A nanobody against a DUF3310 domain-containing protein

The starting design was a nanobody whose binding loops lay across a helical surface of its target, a DUF3310 domain-containing protein.

Target sequence: MTQHNDIVNHPAHYTSCKSGIECIEIAELLPFCLGNCYKYLHRAGLKGDKLTDLKKSLWYARRAYLNDEKLPEKARVRILEVATHQDSQKRDILTQLAQKPIGAFYIYLKSYVSKYEHQ

Starting nanobody: QVQLQESGGGLVQAGGSLRLSCAASGSISSIKFMGWYRQAPGKEREFVATIVSFGITLYADSVKGRFTISRDNAKNTVYLQMNSLKPEDTAVYYCAVSASLSRLYGGDAEYWGQGTQVTVSS

The predicted pose of the binder on its target:
């Protein structure tokens, strides 16, 4: 069985990754801009246009840096757990989000989005 | 269903080093995240370190730069290299194993070793 691969291109099974951690369980722990950044990183490649979601996540990462938002430790651990269940590209992005200061993450993400757009 | 065997504890002078080992056996699905806790007399058990899949590590602030966690996946064995030891590192060190990183980090791991004593003298 490809559960709901045939039924639904959407939501609960896809947002409940093998870790059992849903997007909201991480986003709700985060300040506003980081929460939206995470949401769009989570969504990218799952529905809609991936580049658009990456650009939205980048926009929020810049705002998170400008607002000096902090990544709470509980969210960091949950993000790392989710990352262990992702493909290598998303795993790297989420690991960087969890472990780098927000300014360094923004620079990393900007480079990644630029490279992705011009492939 | 998981058995944990710690080793490597002992008595060491301040500034010295010790290497702890914890071998896990049993249900492989339960042996996903491995880490270390410690408990000094009269204190609550505290997180020391964990190794996440793909070499990602987490450390308590009190041990960063001095302790290094590593893992031999073939043996399901986790190691804690403890350098520049201080008297405040004196504690019973416990191996912990969980299917959930959040539970391991939160102190609610499913499986715990019996502990190995580390004593750091001045």
């Amino acid at each position: 069985m490809t559960q709901h691969n045939d039924i639904v291109n959407h939501p609960a099974h896809y947002t409940s990754c093998k870790s059992g951690i849903e997007c909201i369980e991480i986003a709700e722990l985060l300040p506003f801009c980081l929460g939206n950044c995470y949401k769009y990183l989570h969504r990218a490649g799952l529905k809609g246009d991936k580049l658009t979601d990456l650009k939205k996540s980048l926009w929020y990462a810049r705002r998170a840096y400008l607002n000096d938002e902090k990544l709470p430790e509980k969210a960091r651990v949950r993000i790392l757990e989710v990352a262990t269940h992702q493909d290598s590209q998303k795993r790297d992005i989420l690991t960087q989000l969890a472990q780098k200061p927000i300014g360094a993450f923004y620079i990393y993400l900007k480079s990644y989005v630029s490279k992705y757009e011009h492939q | 269903q998981v058995q944990l065997q710690e080793s490597g504890g002992g008595l060491v002078q301040a500034g010295g080093s010790l290497r702890l080992s914890c071998a896990a056996s049993g249900s492989i699905s339960s042996i996903k995240f491995m880490g270390w806790y410690r408990q000094a007399p009269g204190k609550e058990r505290e997180f020391v370190a964990t190794i996440v899949s793909f070499g990602i590590t987490l450390y308590a602030d009190s041990v960063k730069g001095r302790f290094t966690i590593s893992r031999d996946n073939a043996k399901n064995t986790v190691y804690l290299q403890m350098n520049s030891l201080k008297p405040e590192d004196t504690a019973v060190y416990y191996c912990a194993v969980s299917a959930s990183l959040s539970r391991l980090y939160g102190g609610d791991a499913e499986y715990w070793g019996q502990g190995t004593q580390v004593t750091v003298s001045s």

Residues are numbered sequentially along each chain, not by an antibody scheme. In CDR3, Leu101 rested against the target's Val77, Leu80 and Glu81, both Leu101 and Ser102 hydrogen-bonded to Glu81, and Tyr105 reached Glu73 and Val77. From CDR2, Phe54 met the target's Arg91, Ile56 met Leu80 and Thr95, and Leu58 met Leu80. Lys32 in CDR1 hydrogen-bonded to the target's His85.

All structures and effects on binding here were computed from predicted complexes, not measured. Each replacement was made in the nanobody and compared with the baseline, the best design up to then.

We begin with F54D, in CDR2, where the phenylalanine ring lay against the target's Arg91. In the predictions, this variant underperformed the baseline by a wide margin, and no reliable binding pose emerged. Aspartate might seem a natural partner for arginine, but the broad face of the ring probably mattered more than an opposite charge.

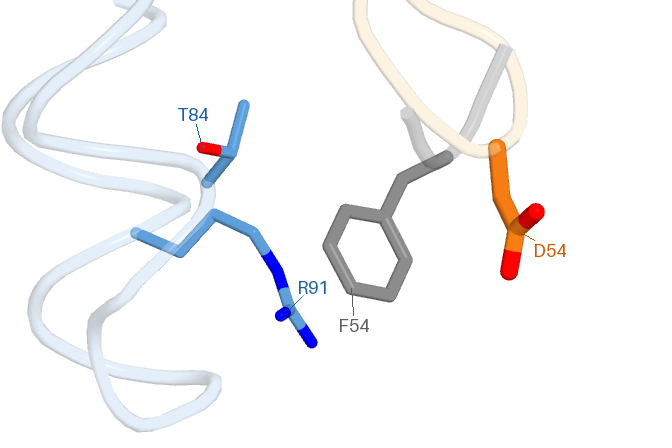
F54D beside the target's Thr84 and Arg91, with the old side chain gray, the new one orange and target residues blue. These views use one predicted model apiece and draw its polar contacts as dashes; some don't hold up in repeat predictions, and the text doesn't count them.

The next round tried S100N, at a CDR3 serine that only grazed the target's Glu81. Incorporating it was predicted to reduce affinity. The model could not place the variant with confidence, and so faint an original contact does not explain why.

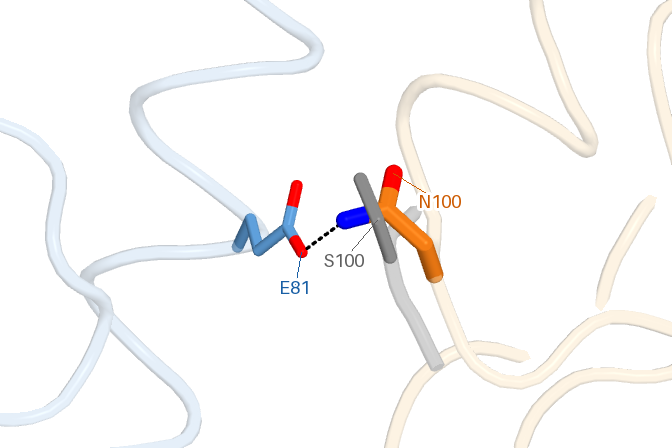
S100N near the target's Glu81.

Then came F33W in CDR1, where phenylalanine brushed the target's Glu81 and Thr84. Of the two designs, the baseline was by far the better predicted binder. The variant had no dependable pose; perhaps tryptophan's double ring was too bulky for the space.

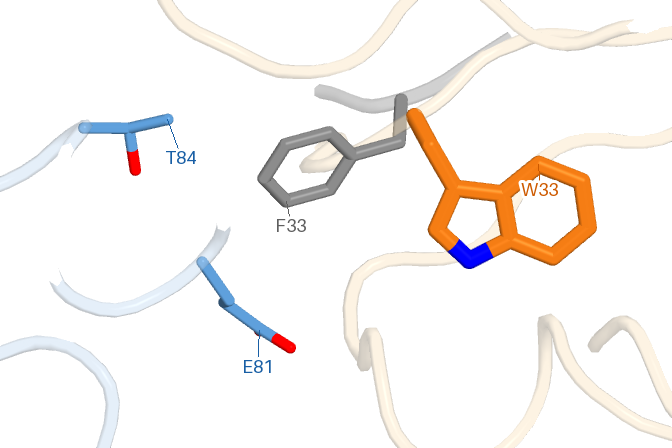
F33W by the target's Glu81 and Thr84, with the variant laid onto the earlier design's pose.

Back in CDR2, V52M replaced a valine that just reached the target's Leu80 and Thr84. When it was modeled, the complex was stabilized. Methionine settled against both residues, its longer, flexible, nonpolar side chain apparently filling a gap that valine had left. V52M joined the baseline.

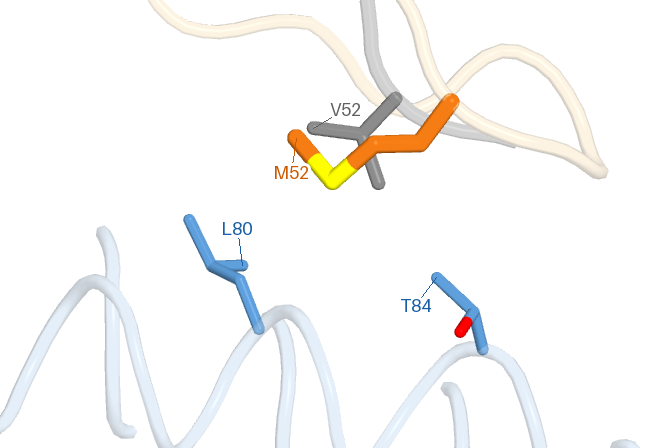
V52M with the target's Leu80 and Thr84.

What about S102V? In this baseline, the CDR3 serine held the target's Glu81 through a backbone hydrogen bond. With valine introduced, predicted binding stayed about steady. The backbone bond survived and valine added contact with the target's Arg78, but without a clear benefit, so serine stayed.

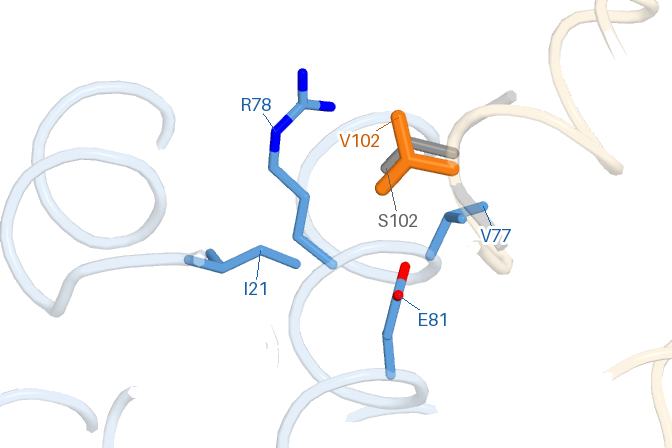
S102V among the target's Ile21, Val77, Arg78 and Glu81.

The following round revisited F54D, now with Met52 present and the ring still resting on the target's Arg91. Our calculations indicated that it strongly disfavored complex formation. Again there was no trustworthy pose, suggesting that the added packing nearby could not make up for the missing ring.

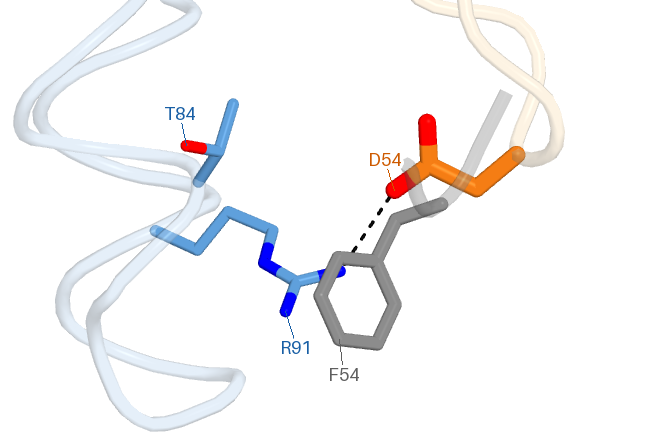
F54D near the target's Thr84 and Arg91.

Next was F33Y, at a phenylalanine that by now sat against the target's Glu81. This replacement roughly matched the baseline in predicted binding and was not kept. Tyrosine made the same contact. The site seemed to accept a single ring, with or without a hydroxyl, more readily than it had tryptophan.

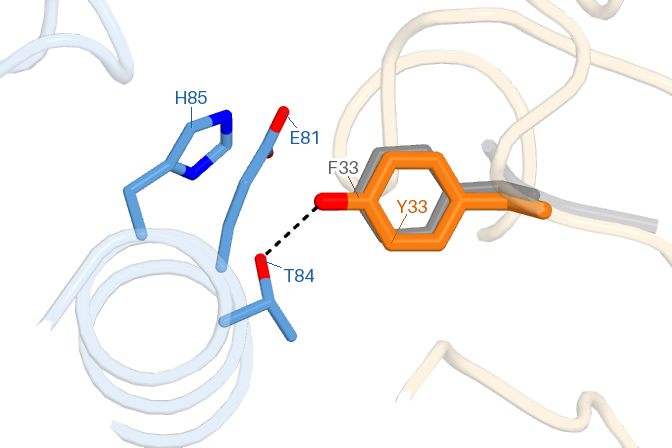
F33Y alongside the target's Glu81, Thr84 and His85.

S102L returned to the serine whose backbone bonded to the target's Glu81. Incorporating leucine was expected to lower affinity, and the baseline stood. Yet leucine preserved that bond and touched both Val77 and Arg78 on the target. The contacts alone do not explain the loss, though leucine may have crowded a spot that accommodated the smaller valine.

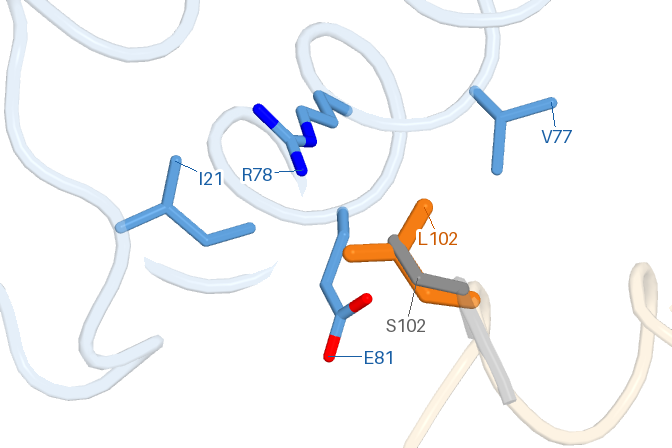
S102L with the target's Ile21, Val77, Arg78 and Glu81.

In CDR1, K32N replaced the lysine that hydrogen-bonded to the target's His85. Between baseline and variant, neither was clearly the better predicted binder, and lysine remained. The shorter asparagine made no lasting contact with the target, so the original bond probably contributed little.

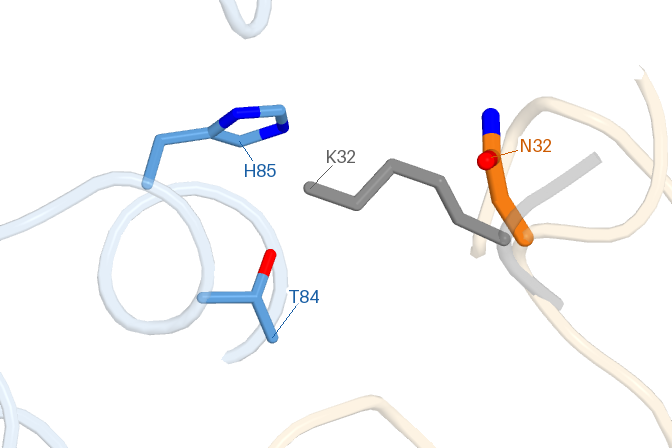
K32N near the target's Thr84 and His85.

Another round took up S53P, at a CDR2 serine in glancing contact with the target's Thr84. With proline modeled there, the complex became more stable. Its ring lay against Thr84, plausibly offering a nonpolar surface to the threonine's methyl group. Because proline restricts the backbone, it may also have steadied the loop between Met52 and Phe54. S53P was carried forward.

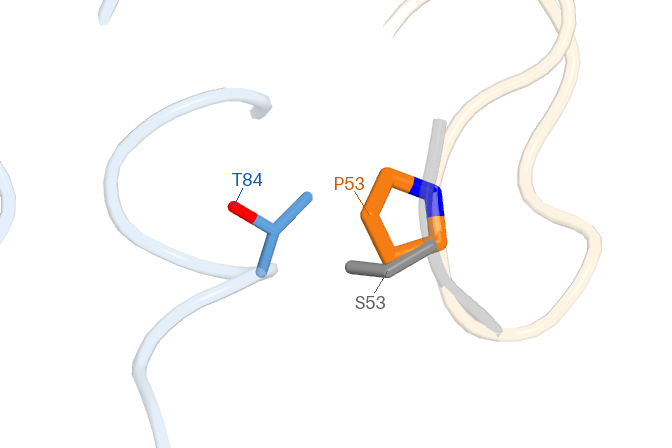
S53P next to the target's Thr84.

L58S and S102K were then made together. Leu58 had rested on the target's Leu80, while Ser102 now bonded to Glu81 through both backbone and side chain. On introducing the pair, we saw much looser predicted binding. Ser58 only skimmed the target's Gln99, Lys102 brought a positive charge close to the target's Arg78, and the nanobody's Tyr105 lost its hold on Glu73. Lost hydrophobic packing and charge repulsion were both plausible causes, and this round could not separate them. Neither replacement was kept.

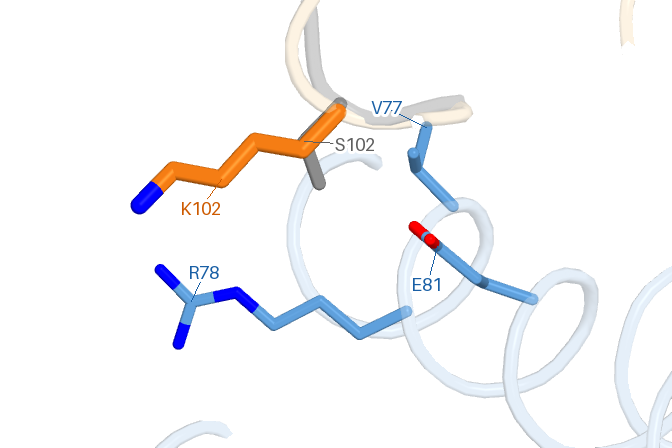
S102K near the target's Val77, Arg78 and Glu81.

Another pair, S102V and A109P, lay wholly in CDR3. Ser102 had its hydrogen bonds to the target's Glu81, and Ala109 had no consistent target contact. The calculations indicated that this combination favored complex formation, and both replacements entered the baseline. Val102 retained the backbone bond and lay against the target's Arg78. Pro109 stayed clear of the target, and the nanobody's Ile56 lost contact with Thr95. Proline may have helped shape the loop, but it was never tried alone, and valine had been neutral on an earlier baseline, so the credit belongs to the pair.

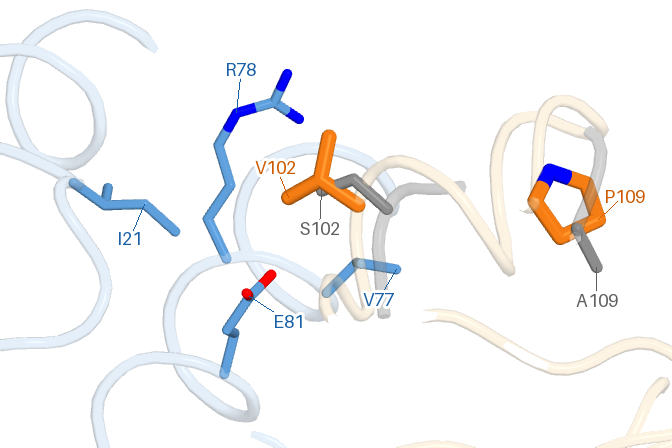
S102V and A109P, with the target's Ile21, Val77, Arg78 and Glu81.

L101Y changed the CDR3 leucine that nestled against the target's Val77, Leu80 and Glu81 and bonded to Glu81 through its backbone. This variant fell far short of the baseline in predicted binding. The nanobody shifted, leaving Tyr101 against the target's Ser19 and Glu81, with a hydrogen bond to the latter. Phe54, Ile56 and Leu58 found new contacts, but Val102 lost both Arg78 and its bond to Glu81. Tyrosine was probably too large and polar for the leucine's seat.

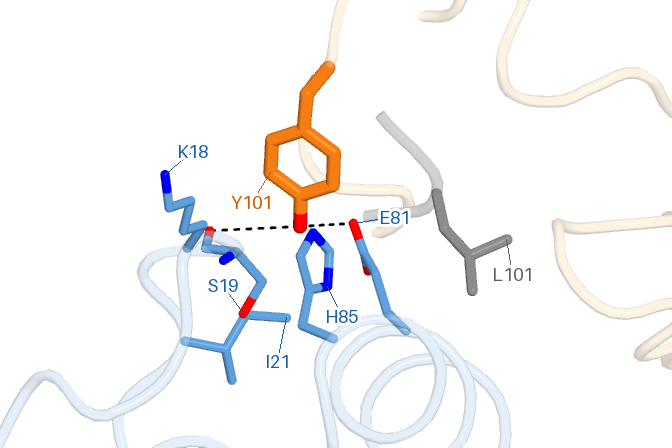
L101Y with the target's Lys18, Ser19, Ile21, Glu81 and His85, the old binder laid onto the new pose.

F54Y altered the CDR2 ring that lay on the target's Arg91. Incorporating it left predicted affinity essentially unchanged, and phenylalanine stayed. Tyrosine rested on the same arginine. Taken with the aspartate rounds, this suggested that the aromatic ring was what counted, since such rings can lie favorably along an arginine side chain.

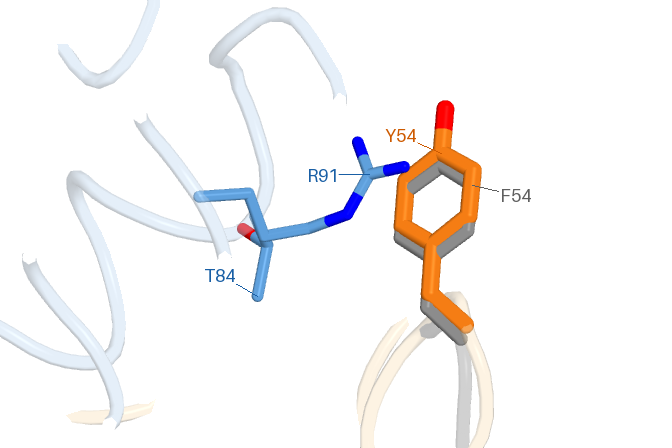
F54Y beside the target's Thr84 and Arg91.

With Y105D, we turn to the CDR3 tyrosine that hydrogen-bonded to the target's Glu73 and leaned on both Glu73 and Val77. Of the two, the baseline was predicted to bind much better. Aspartate kept only the Val77 contact, and the nanobody's Val102 came away from Arg78. The replacement removed a ring and a hydrogen-bond donor while placing a negative charge near a glutamate, all of which likely hurt.

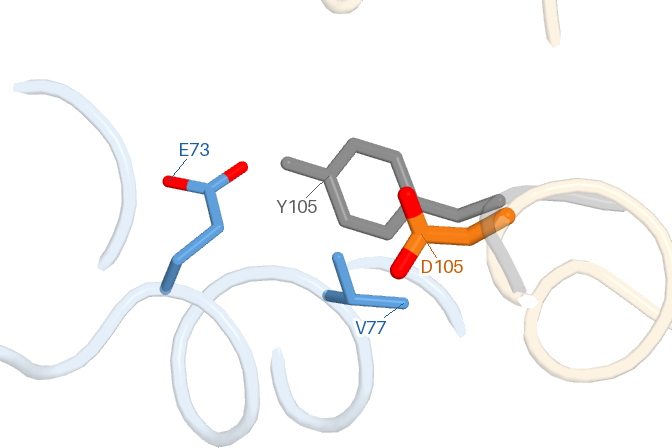
Y105D near the target's Glu73 and Val77.

D108E lengthened an acidic CDR3 side chain that had no regular contact with the target. When it was modeled, the complex was about as stable as before, and aspartate was retained. Glutamate did not engage the target either, as might be expected of a conservative change away from the interface.

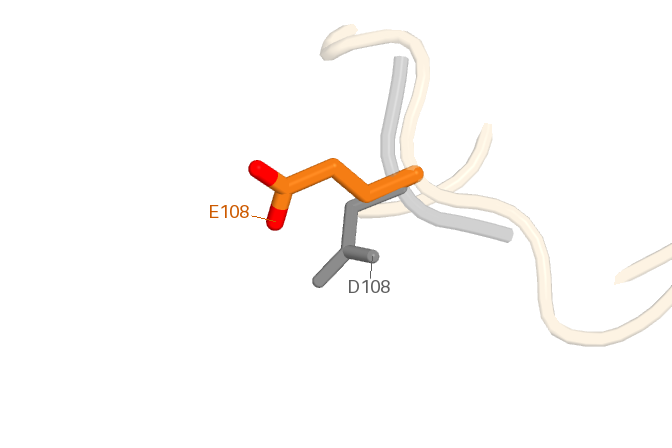
D108E, with no target residue close enough to be drawn.

The best design overall carried V52M, S53P, S102V and A109P. It was predicted to bind far better than the start, with a confidently modeled interface. In that complex, Ile56 had joined Phe54 against the target's Arg91, and the backbone of Thr57 hydrogen-bonded to the target's Gln99.

Final nanobody: QVQLQESGGGLVQAGGSLRLSCAASGSISSIKFMGWYRQAPGKEREFVATIMPFGITLYADSVKGRFTISRDNAKNTVYLQMNSLKPEDTAVYYCAVSASLVRLYGGDPEYWGQGTQVTVSS

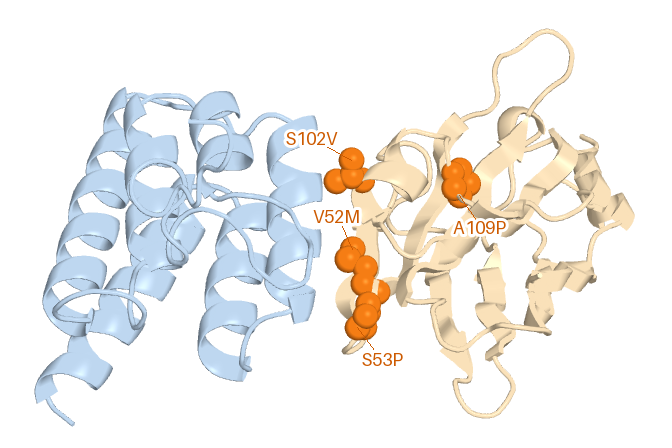
The whole final complex, with the target pale blue, the nanobody pale orange and the side chains that differ from the start as orange spheres.

So what does this target want? The predictions favor close, largely nonpolar packing along its helical surface, anchored by hydrogen bonds to its Glu73 and Glu81. In the nanobody's CDR3, that means leucine at 101 against Val77, Leu80 and Glu81, a small residue at 102 whose backbone reaches Glu81, and tyrosine at 105 for Glu73. Valine at 102 was favored in company with proline at 109. In CDR2, the predictions favor methionine at 52 over Leu80 and Thr84, proline at 53 on Thr84, and phenylalanine or tyrosine at 54 against Arg91. Position 33 in CDR1 accepted either of those rings, while the changes tried at 32 and 108 mattered little.

The predictions argue against aspartate in place of the rings at 54 and 105, and against enlarging residues to tryptophan at 33, asparagine at 100, tyrosine at 101 or leucine at 102. More tentatively, since these were only tried together, they favor keeping leucine at 58 on the target's Leu80 and keeping a positive charge at 102 away from its Arg78.